Side-chain replacements in a nanobody designed against TreQ

The target was TreQ, represented by a sequence that may cover only one domain of the protein. Its site was largely helical, combining nonpolar and charged side chains with a short stretch of loop. All structures and binding outcomes described here came from computational prediction, not from measurement.

Target sequence: MKLINRDNEIVISIATLESVKQALIWEYIDHLDNNILDSKIYDQEAVVVTSDTLQSIKFADTMEDLEEYVNDIGWKLI

Starting nanobody sequence: DVQLQASGGGSVQAGGSLRLSCVASQNVLNFFDVGWYRQVPGSQRERVALIFDDIPMYAGSVEGRFTISRDNAKNSIYLQMNNLKPEDSAVYYCRAMGRNAYWGQGTQVTVSS

A model of the two together, with the target as the first chain:
């Protein structure tokens, strides 16, 4: 199983539950930085929502649980 | 309100090492994400390393060379930078995220060939 980004590049060649979690966490924090904080308008509600999403990713029990978050950022598990 | 103070920058030859420190005015366990960013003049600030809930993560360009760590007793975040390259030259900023985002003052790192 591979993790593929929105540009169809391989992010992880042999995906595991933990490796997909770490890749998602890195990318969601990047999203927070670039789309919430760099907008020059701090949106505490968006930070709370993103933080809740990060906790859901951290505590996911299966790769299936992570698939929603993978797809939400335009990535794929194949 | 949170204050972050970064230090430890300086000039070093390529292949050398530096250790950056960042001291927080509150308990660092209050933040779900702490990290180091860097910026070259005229460029966007880029992520170098972060700790999310005790899991360290790195940009590909520094993986294997840099180590981020946290000392909860000292409310401090560190970046050990080994095998430094000229392209690592930048102003380095620490950052903490909890209910709000907080940035430290920059510390300059200059790596000579």
């Amino acid at each position: 199983m591979k993790l593929i980004n929105r540009d169809n590049e391989i992010v992880i060649s042999i995906a595991t539950l933990e490796s997909v979690k770490q890749a998602l966490i890195w990318e969601y924090i990047d999203h927070l930085d670039n789309n919430i904080l760099d907008s020059k308008i701090y949106d505490q509600e968006a930070v709370v929502v993103t933080s809740d999403t990060l906790q859901s990713i951290k505590f996911a029990d299966t790769m299936e649980d992570l698939e929603e978050y993978v797809n939400d950022i335009g990535w794929k598990l194949i | 309100d949170v204050q972050l103070q970064a230090s430890g920058g300086g000039s070093v030859q390529a292949g050398g090492s530096l250790r950056l420190s960042c001291v927080a005015s509150q308990n660092v366990l209050n933040f779900f994400d702490v990290g180091w960013y860097r910026q070259v003049p005229g460029s966007q600030r880029e992520r170098v390393a972060l700790i999310f809930d005790d899991i360290p993560m790195y940009a590909g360009s520094v993986e294997g060379r840099f180590t981020i760590s946290r000392d909860n007793a000292k409310n401090s975040i560190y970046l050990q930078m080994n095998n430094l390259k000229p392209e690592d030259s930048a102003v380095y900023y620490c950052r903490a995220m909890g209910r709000n985002a907080y940035w430290g003052q920059g510390t300059q790192v200059t790596v000579s060939s």

Residues were numbered sequentially along each chain, without an antibody numbering scheme. Initially, the binder's CDR2 covered target I25, W26, I29 and L54, its CDR1 reached target I29 and S51, and its CDR3 met target D33 and Y42. Each trial was compared with the working design, the best obtained up to that point.

Trial 1 made R99Y in CDR3, and predicted affinity was essentially unchanged. The arginine's backbone had hydrogen-bonded to target Y42, whereas the tyrosine only grazed Y42 and V47. That bond therefore seemed dispensable, and the starting sequence remained the working design.

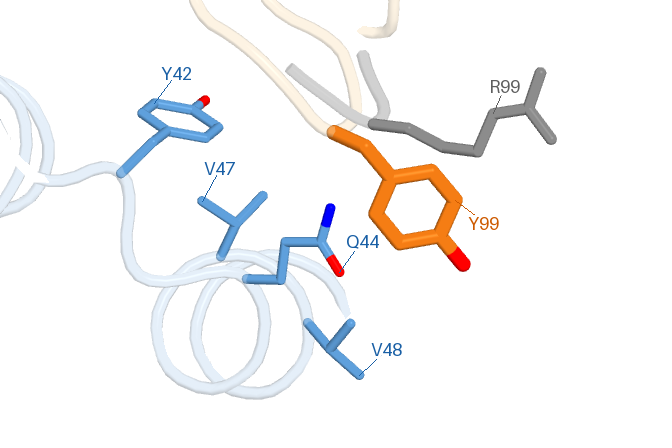
R99Y near target Y42, Q44 and V47, with the old side chain gray, the new one orange and target residues blue. In every panel, a dashed line is a polar contact in that particular model; the text follows the consensus of the predictions, so the two can differ.

Trial 2 combined L50K in CDR2 with R99I, and predicted affinity decreased. Binder L50 had rested against target W26 and I29, but the variant could not be placed reliably and was discarded. Burying a charge on that nonpolar patch was a plausible cause, although R99I may have contributed.

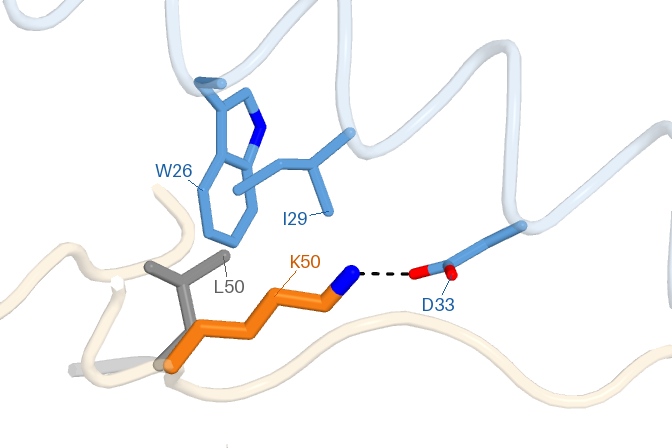
L50K near target W26, I29 and D33.

With L50I and R99K in trial 3, predicted affinity held level. Isoleucine preserved the packing on target W26 and I29, and lysine kept the backbone hydrogen bond to target Y42. These conservative replacements were tolerated but not adopted.

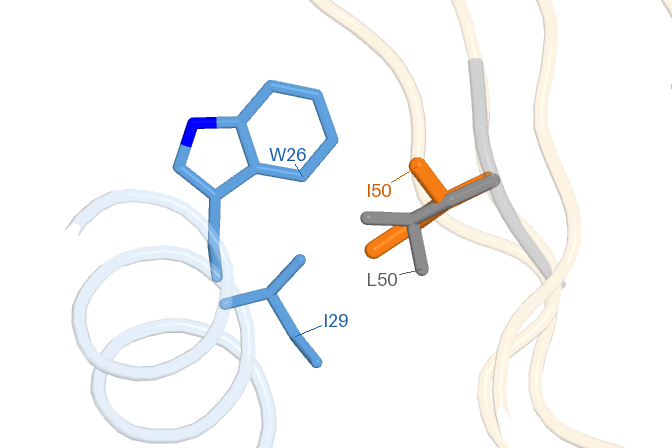
L50I beside target W26 and I29.

Trial 4 paired F32V in CDR1 with R99N, leaving predicted affinity about the same. Valine lay against target L32, where phenylalanine had met S51, and asparagine exchanged the bond to target Y42 for a faint contact with I36. The working design stayed as it was.

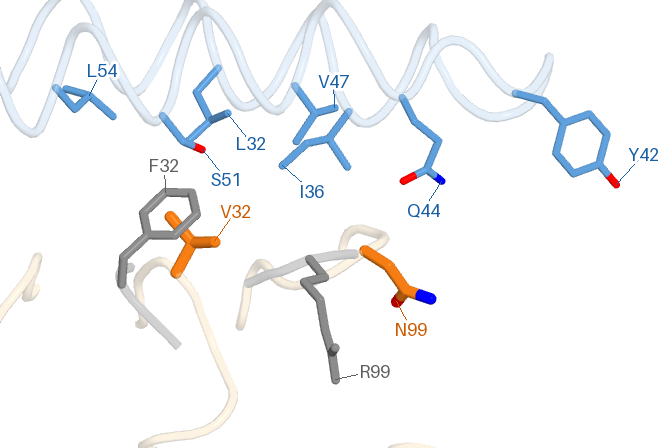
F32V and R99N among target L32, I36, Y42, V47 and S51.

In trial 5, Y58V in CDR2 and M97R in CDR3 increased predicted affinity. Methionine had packed on target L32 and L37; arginine lay along L32, Y42 and V47 and formed a salt bridge with target D33. Its long aliphatic stem and charged tip plausibly suited an acid bordered by nonpolar residues. Framework R47 also gained a salt bridge to that aspartate. Binder position 58 only brushed target W26 before and after, so M97R was the likelier cause, though it was not tested alone. Both were carried forward.

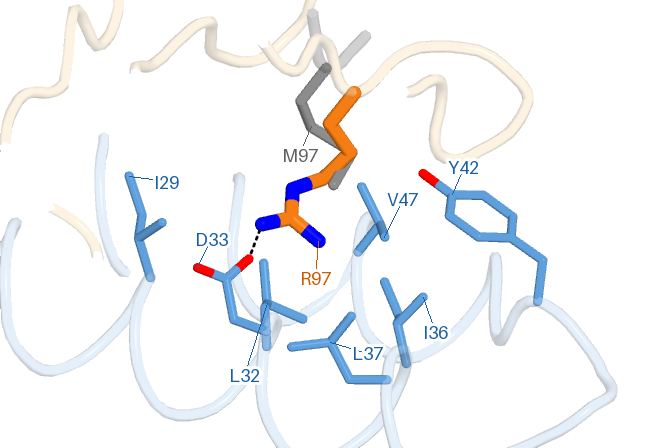
M97R near target L32, D33, L37, Y42 and V47.

Trial 6 introduced F52W in CDR2, and predicted affinity increased. Phenylalanine had covered target I25, I29 and L54, and tryptophan retained these while extending to Q55 and K58. The broader ring apparently filled this surface better, outweighing lost CDR3 contacts with target Y42. It joined the working design.

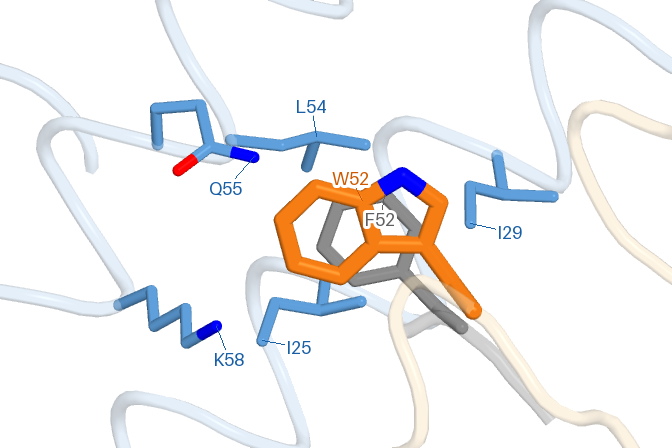
F52W against target I25, I29, L54, Q55 and K58.

F32L, in trial 7, decreased predicted affinity. By then binder F32 sat against target L32, V47, S51 and L54, whereas leucine scarcely reached V47 and S51. Phenylalanine was retained. The earlier tolerance of valine, in another background and alongside R99N, suggested that the ring's value depended on its surroundings.

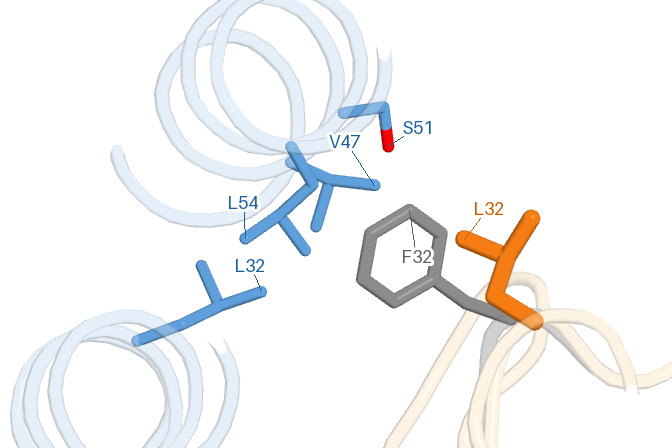
F32L near target L32, V47, S51 and L54.

Trial 8 made D33Y in CDR1 with G98L, R99Y and A101I in CDR3, and predicted affinity increased. Binder Y33 kept the aspartate's contact with target I29 and added packing and a hydrogen bond to target D33, perhaps also relieving repulsion between the acids. In CDR3, previously marginal positions engaged: Y99 packed on target Q44 and V47, and I101 on target D33, while L98 only skimmed V47. All were kept, but none could be credited individually, and R99Y alone had earlier been neutral.

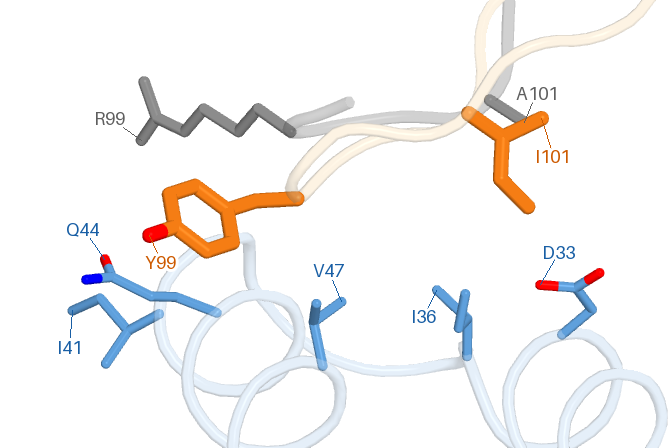
R99Y and A101I near target D33, I36, Q44 and V47.

After R95K and Y99T in trial 9, both in CDR3, predicted affinity was little changed. Lysine maintained the salt bridge to target D33, suggesting that either long cation could serve. Threonine gave up target V47 but hydrogen-bonded to Q44. Neither replacement was carried forward.

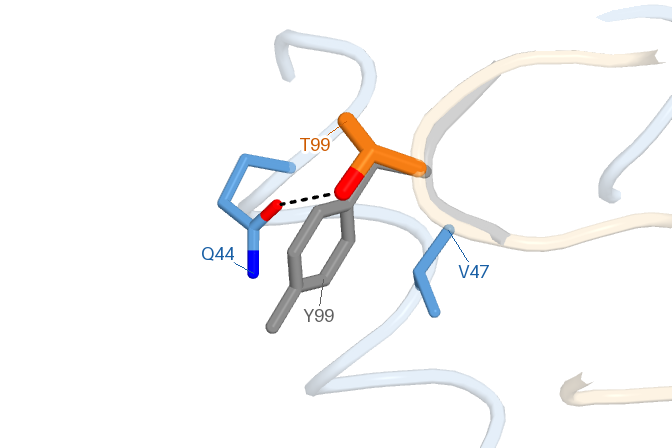
Y99T beside target Q44 and V47.

Trial 10 placed D54G and P56F in CDR2, and predicted affinity increased. Neither position made a stable target contact before or after, so direct contacts did not explain the gain. Neighbouring binder D53 acquired a backbone hydrogen bond to target K58, possibly because adding glycine and removing proline let the loop settle differently. Both entered the working design.

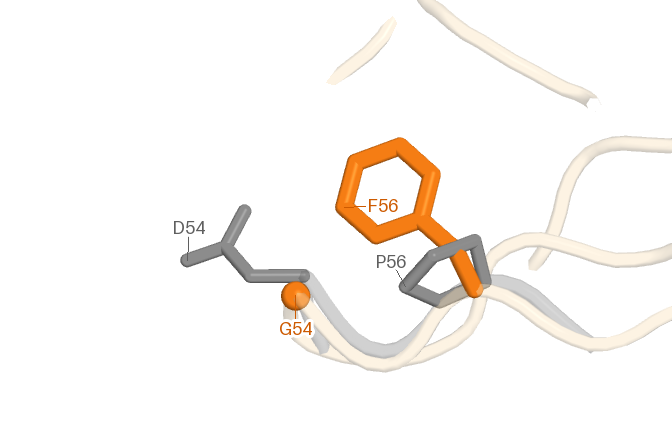
P56F and D54G, with no target residue close enough to be drawn.

Predicted affinity decreased with R95H and Y99E in trial 11. The shorter, mostly neutral histidine lost the salt bridge to target D33, and glutamate left target Q44 and V47 for Y42. New polar contacts from framework Y37 and R47 apparently did not compensate, and the pair was rejected.

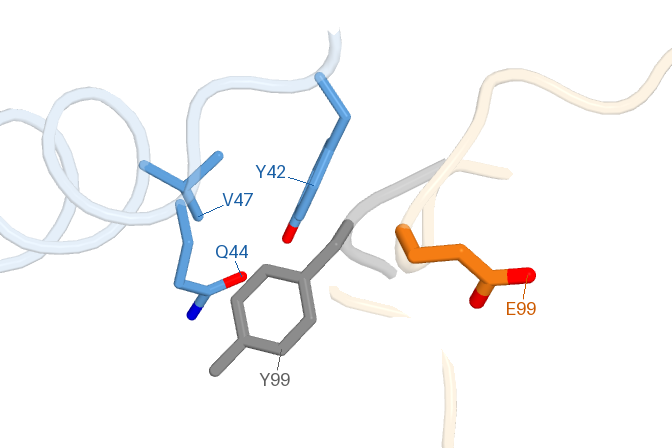
Y99E near target Y42, Q44 and V47.

Trial 12 combined L50W, D53E and V58F in CDR2 with N100Y in CDR3, and predicted affinity decreased sharply. Binder L50 had packed on target W26 and I29, D53 had bonded to Q55 and K58, and N100 had rested on Y42. No dependable binding arrangement emerged for the variant, which was dropped. Crowding by the larger side chains was possible, but could not be assigned to one replacement.

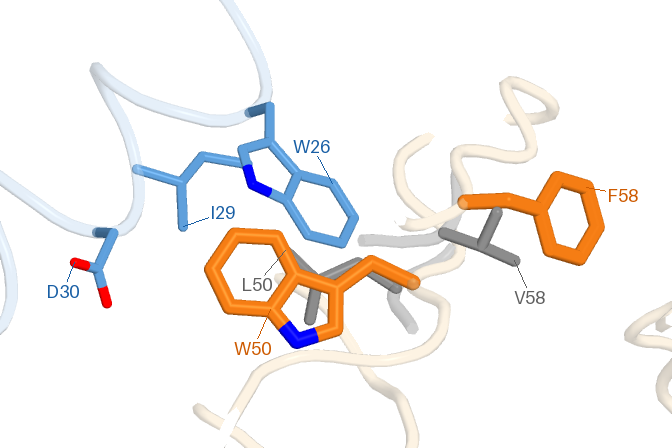
L50W and V58F near target W26, I29 and D30.

In trial 13, the CDR3 replacements R95H, R97T, N100D and I101K produced a large decrease in predicted affinity. Both arginines' salt bridges to target D33 gave way to hydrogen bonds, and binder position 100 left target Y42. Although K101 paired with target D38, this seemed a poor substitute for positive charge at target D33. None was retained.

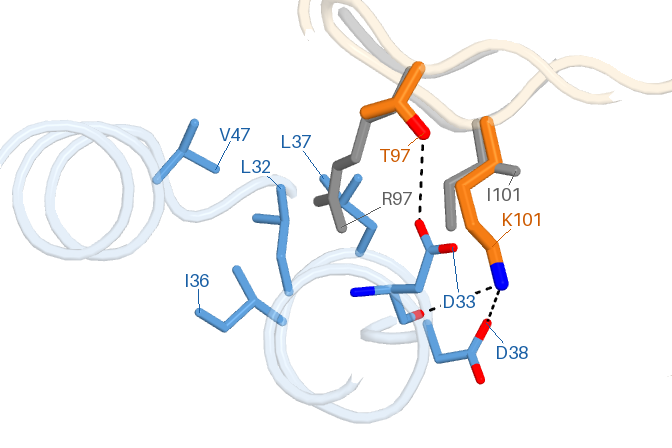
R97T and I101K near target L32, D33, L37 and D38.

Trial 14 made W52N and M57I in CDR2, and predicted affinity decreased steeply. Tryptophan had spanned the surface from target I25 to K58, and methionine had lain on I25 and W26. The variant lacked a reliable modelled position and was set aside. A small, polar asparagine probably could not cover that surface, though M57I may have added to the loss.

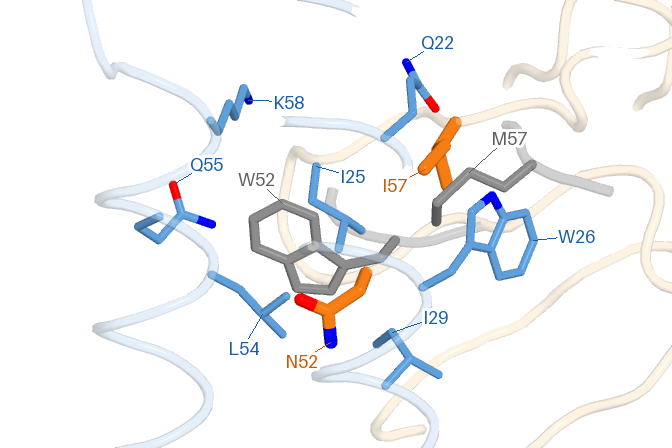
W52N and M57I near target I25, W26, I29, L54 and K58.

W52F and L98W, in trial 15, decreased predicted affinity markedly. Phenylalanine kept target I25, I29 and L54 but relinquished Q55 and K58, mirroring trial 6. Binder W98 found no lasting contact, and R97 slipped off target L32, so the smaller ring was not necessarily the whole cause. The working design was unchanged.

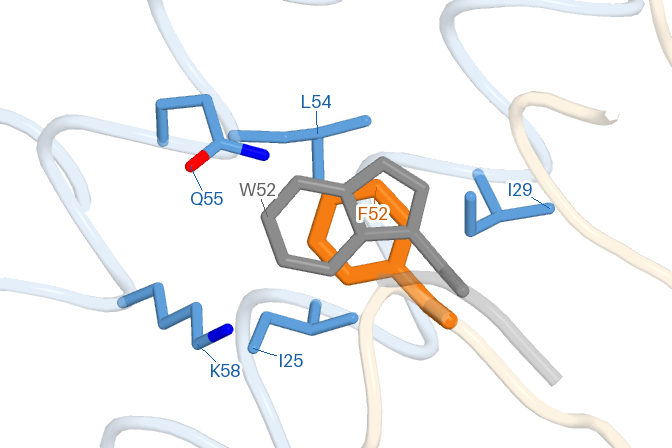
W52F against target I25, I29, L54, Q55 and K58.

Trial 16 tested L50F alone, and predicted affinity decreased greatly. The ring added target I25 to leucine's contacts with W26 and I29, yet binder R97 lost target L32 and its salt bridge to D33, and binder F32 lost target V47. Extra bulk apparently shifted the rest of the interface, so leucine stayed.

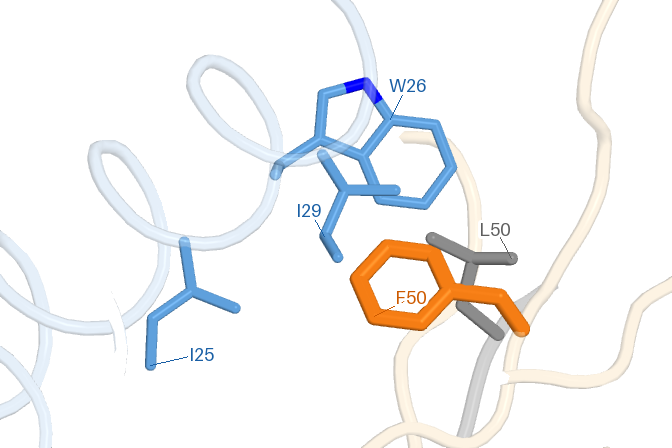
L50F beside target I25, W26 and I29.

The best design overall came from trial 10 and carried D33Y, F52W, D54G, P56F, Y58V, M97R, G98L, R99Y and A101I. Its interface was modelled with confidence, and its predicted affinity was far above that of the starting nanobody.

Final sequence: DVQLQASGGGSVQAGGSLRLSCVASQNVLNFFYVGWYRQVPGSQRERVALIWDGIFMVAGSVEGRFTISRDNAKNSIYLQMNNLKPEDSAVYYCRARLYNIYWGQGTQVTVSS

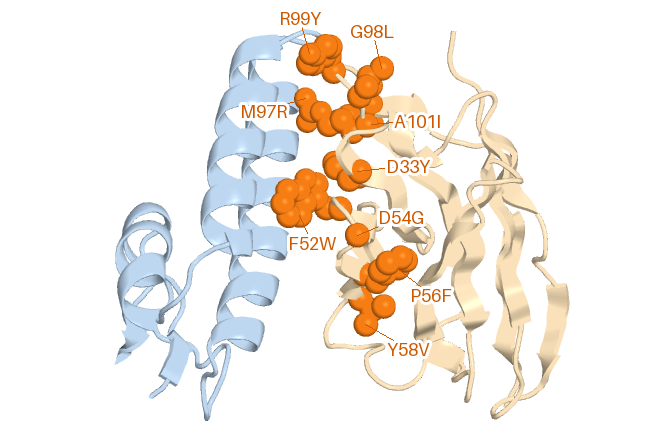
The final complex, with the target pale blue, the binder pale orange and side chains differing from the start as orange spheres.

Taken together, the predictions favored nonpolar coverage of target I25, W26, I29 and L54, with tryptophan at binder position 52 and a medium aliphatic side chain at 50, supported by M57. They favored phenylalanine at binder 32 against target L32, V47, S51 and L54. Target D33 was best met by long cations at binder 95 and 97, alongside tyrosine at 33, while binder D53 paired with target K58. Position 99 was comparatively permissive. The changes to avoid were aromatic bulk at binder 50, leucine at 32 and, on the evidence of combined replacements, charge at 50, a smaller residue at 52 and removal of the positive charges facing target D33.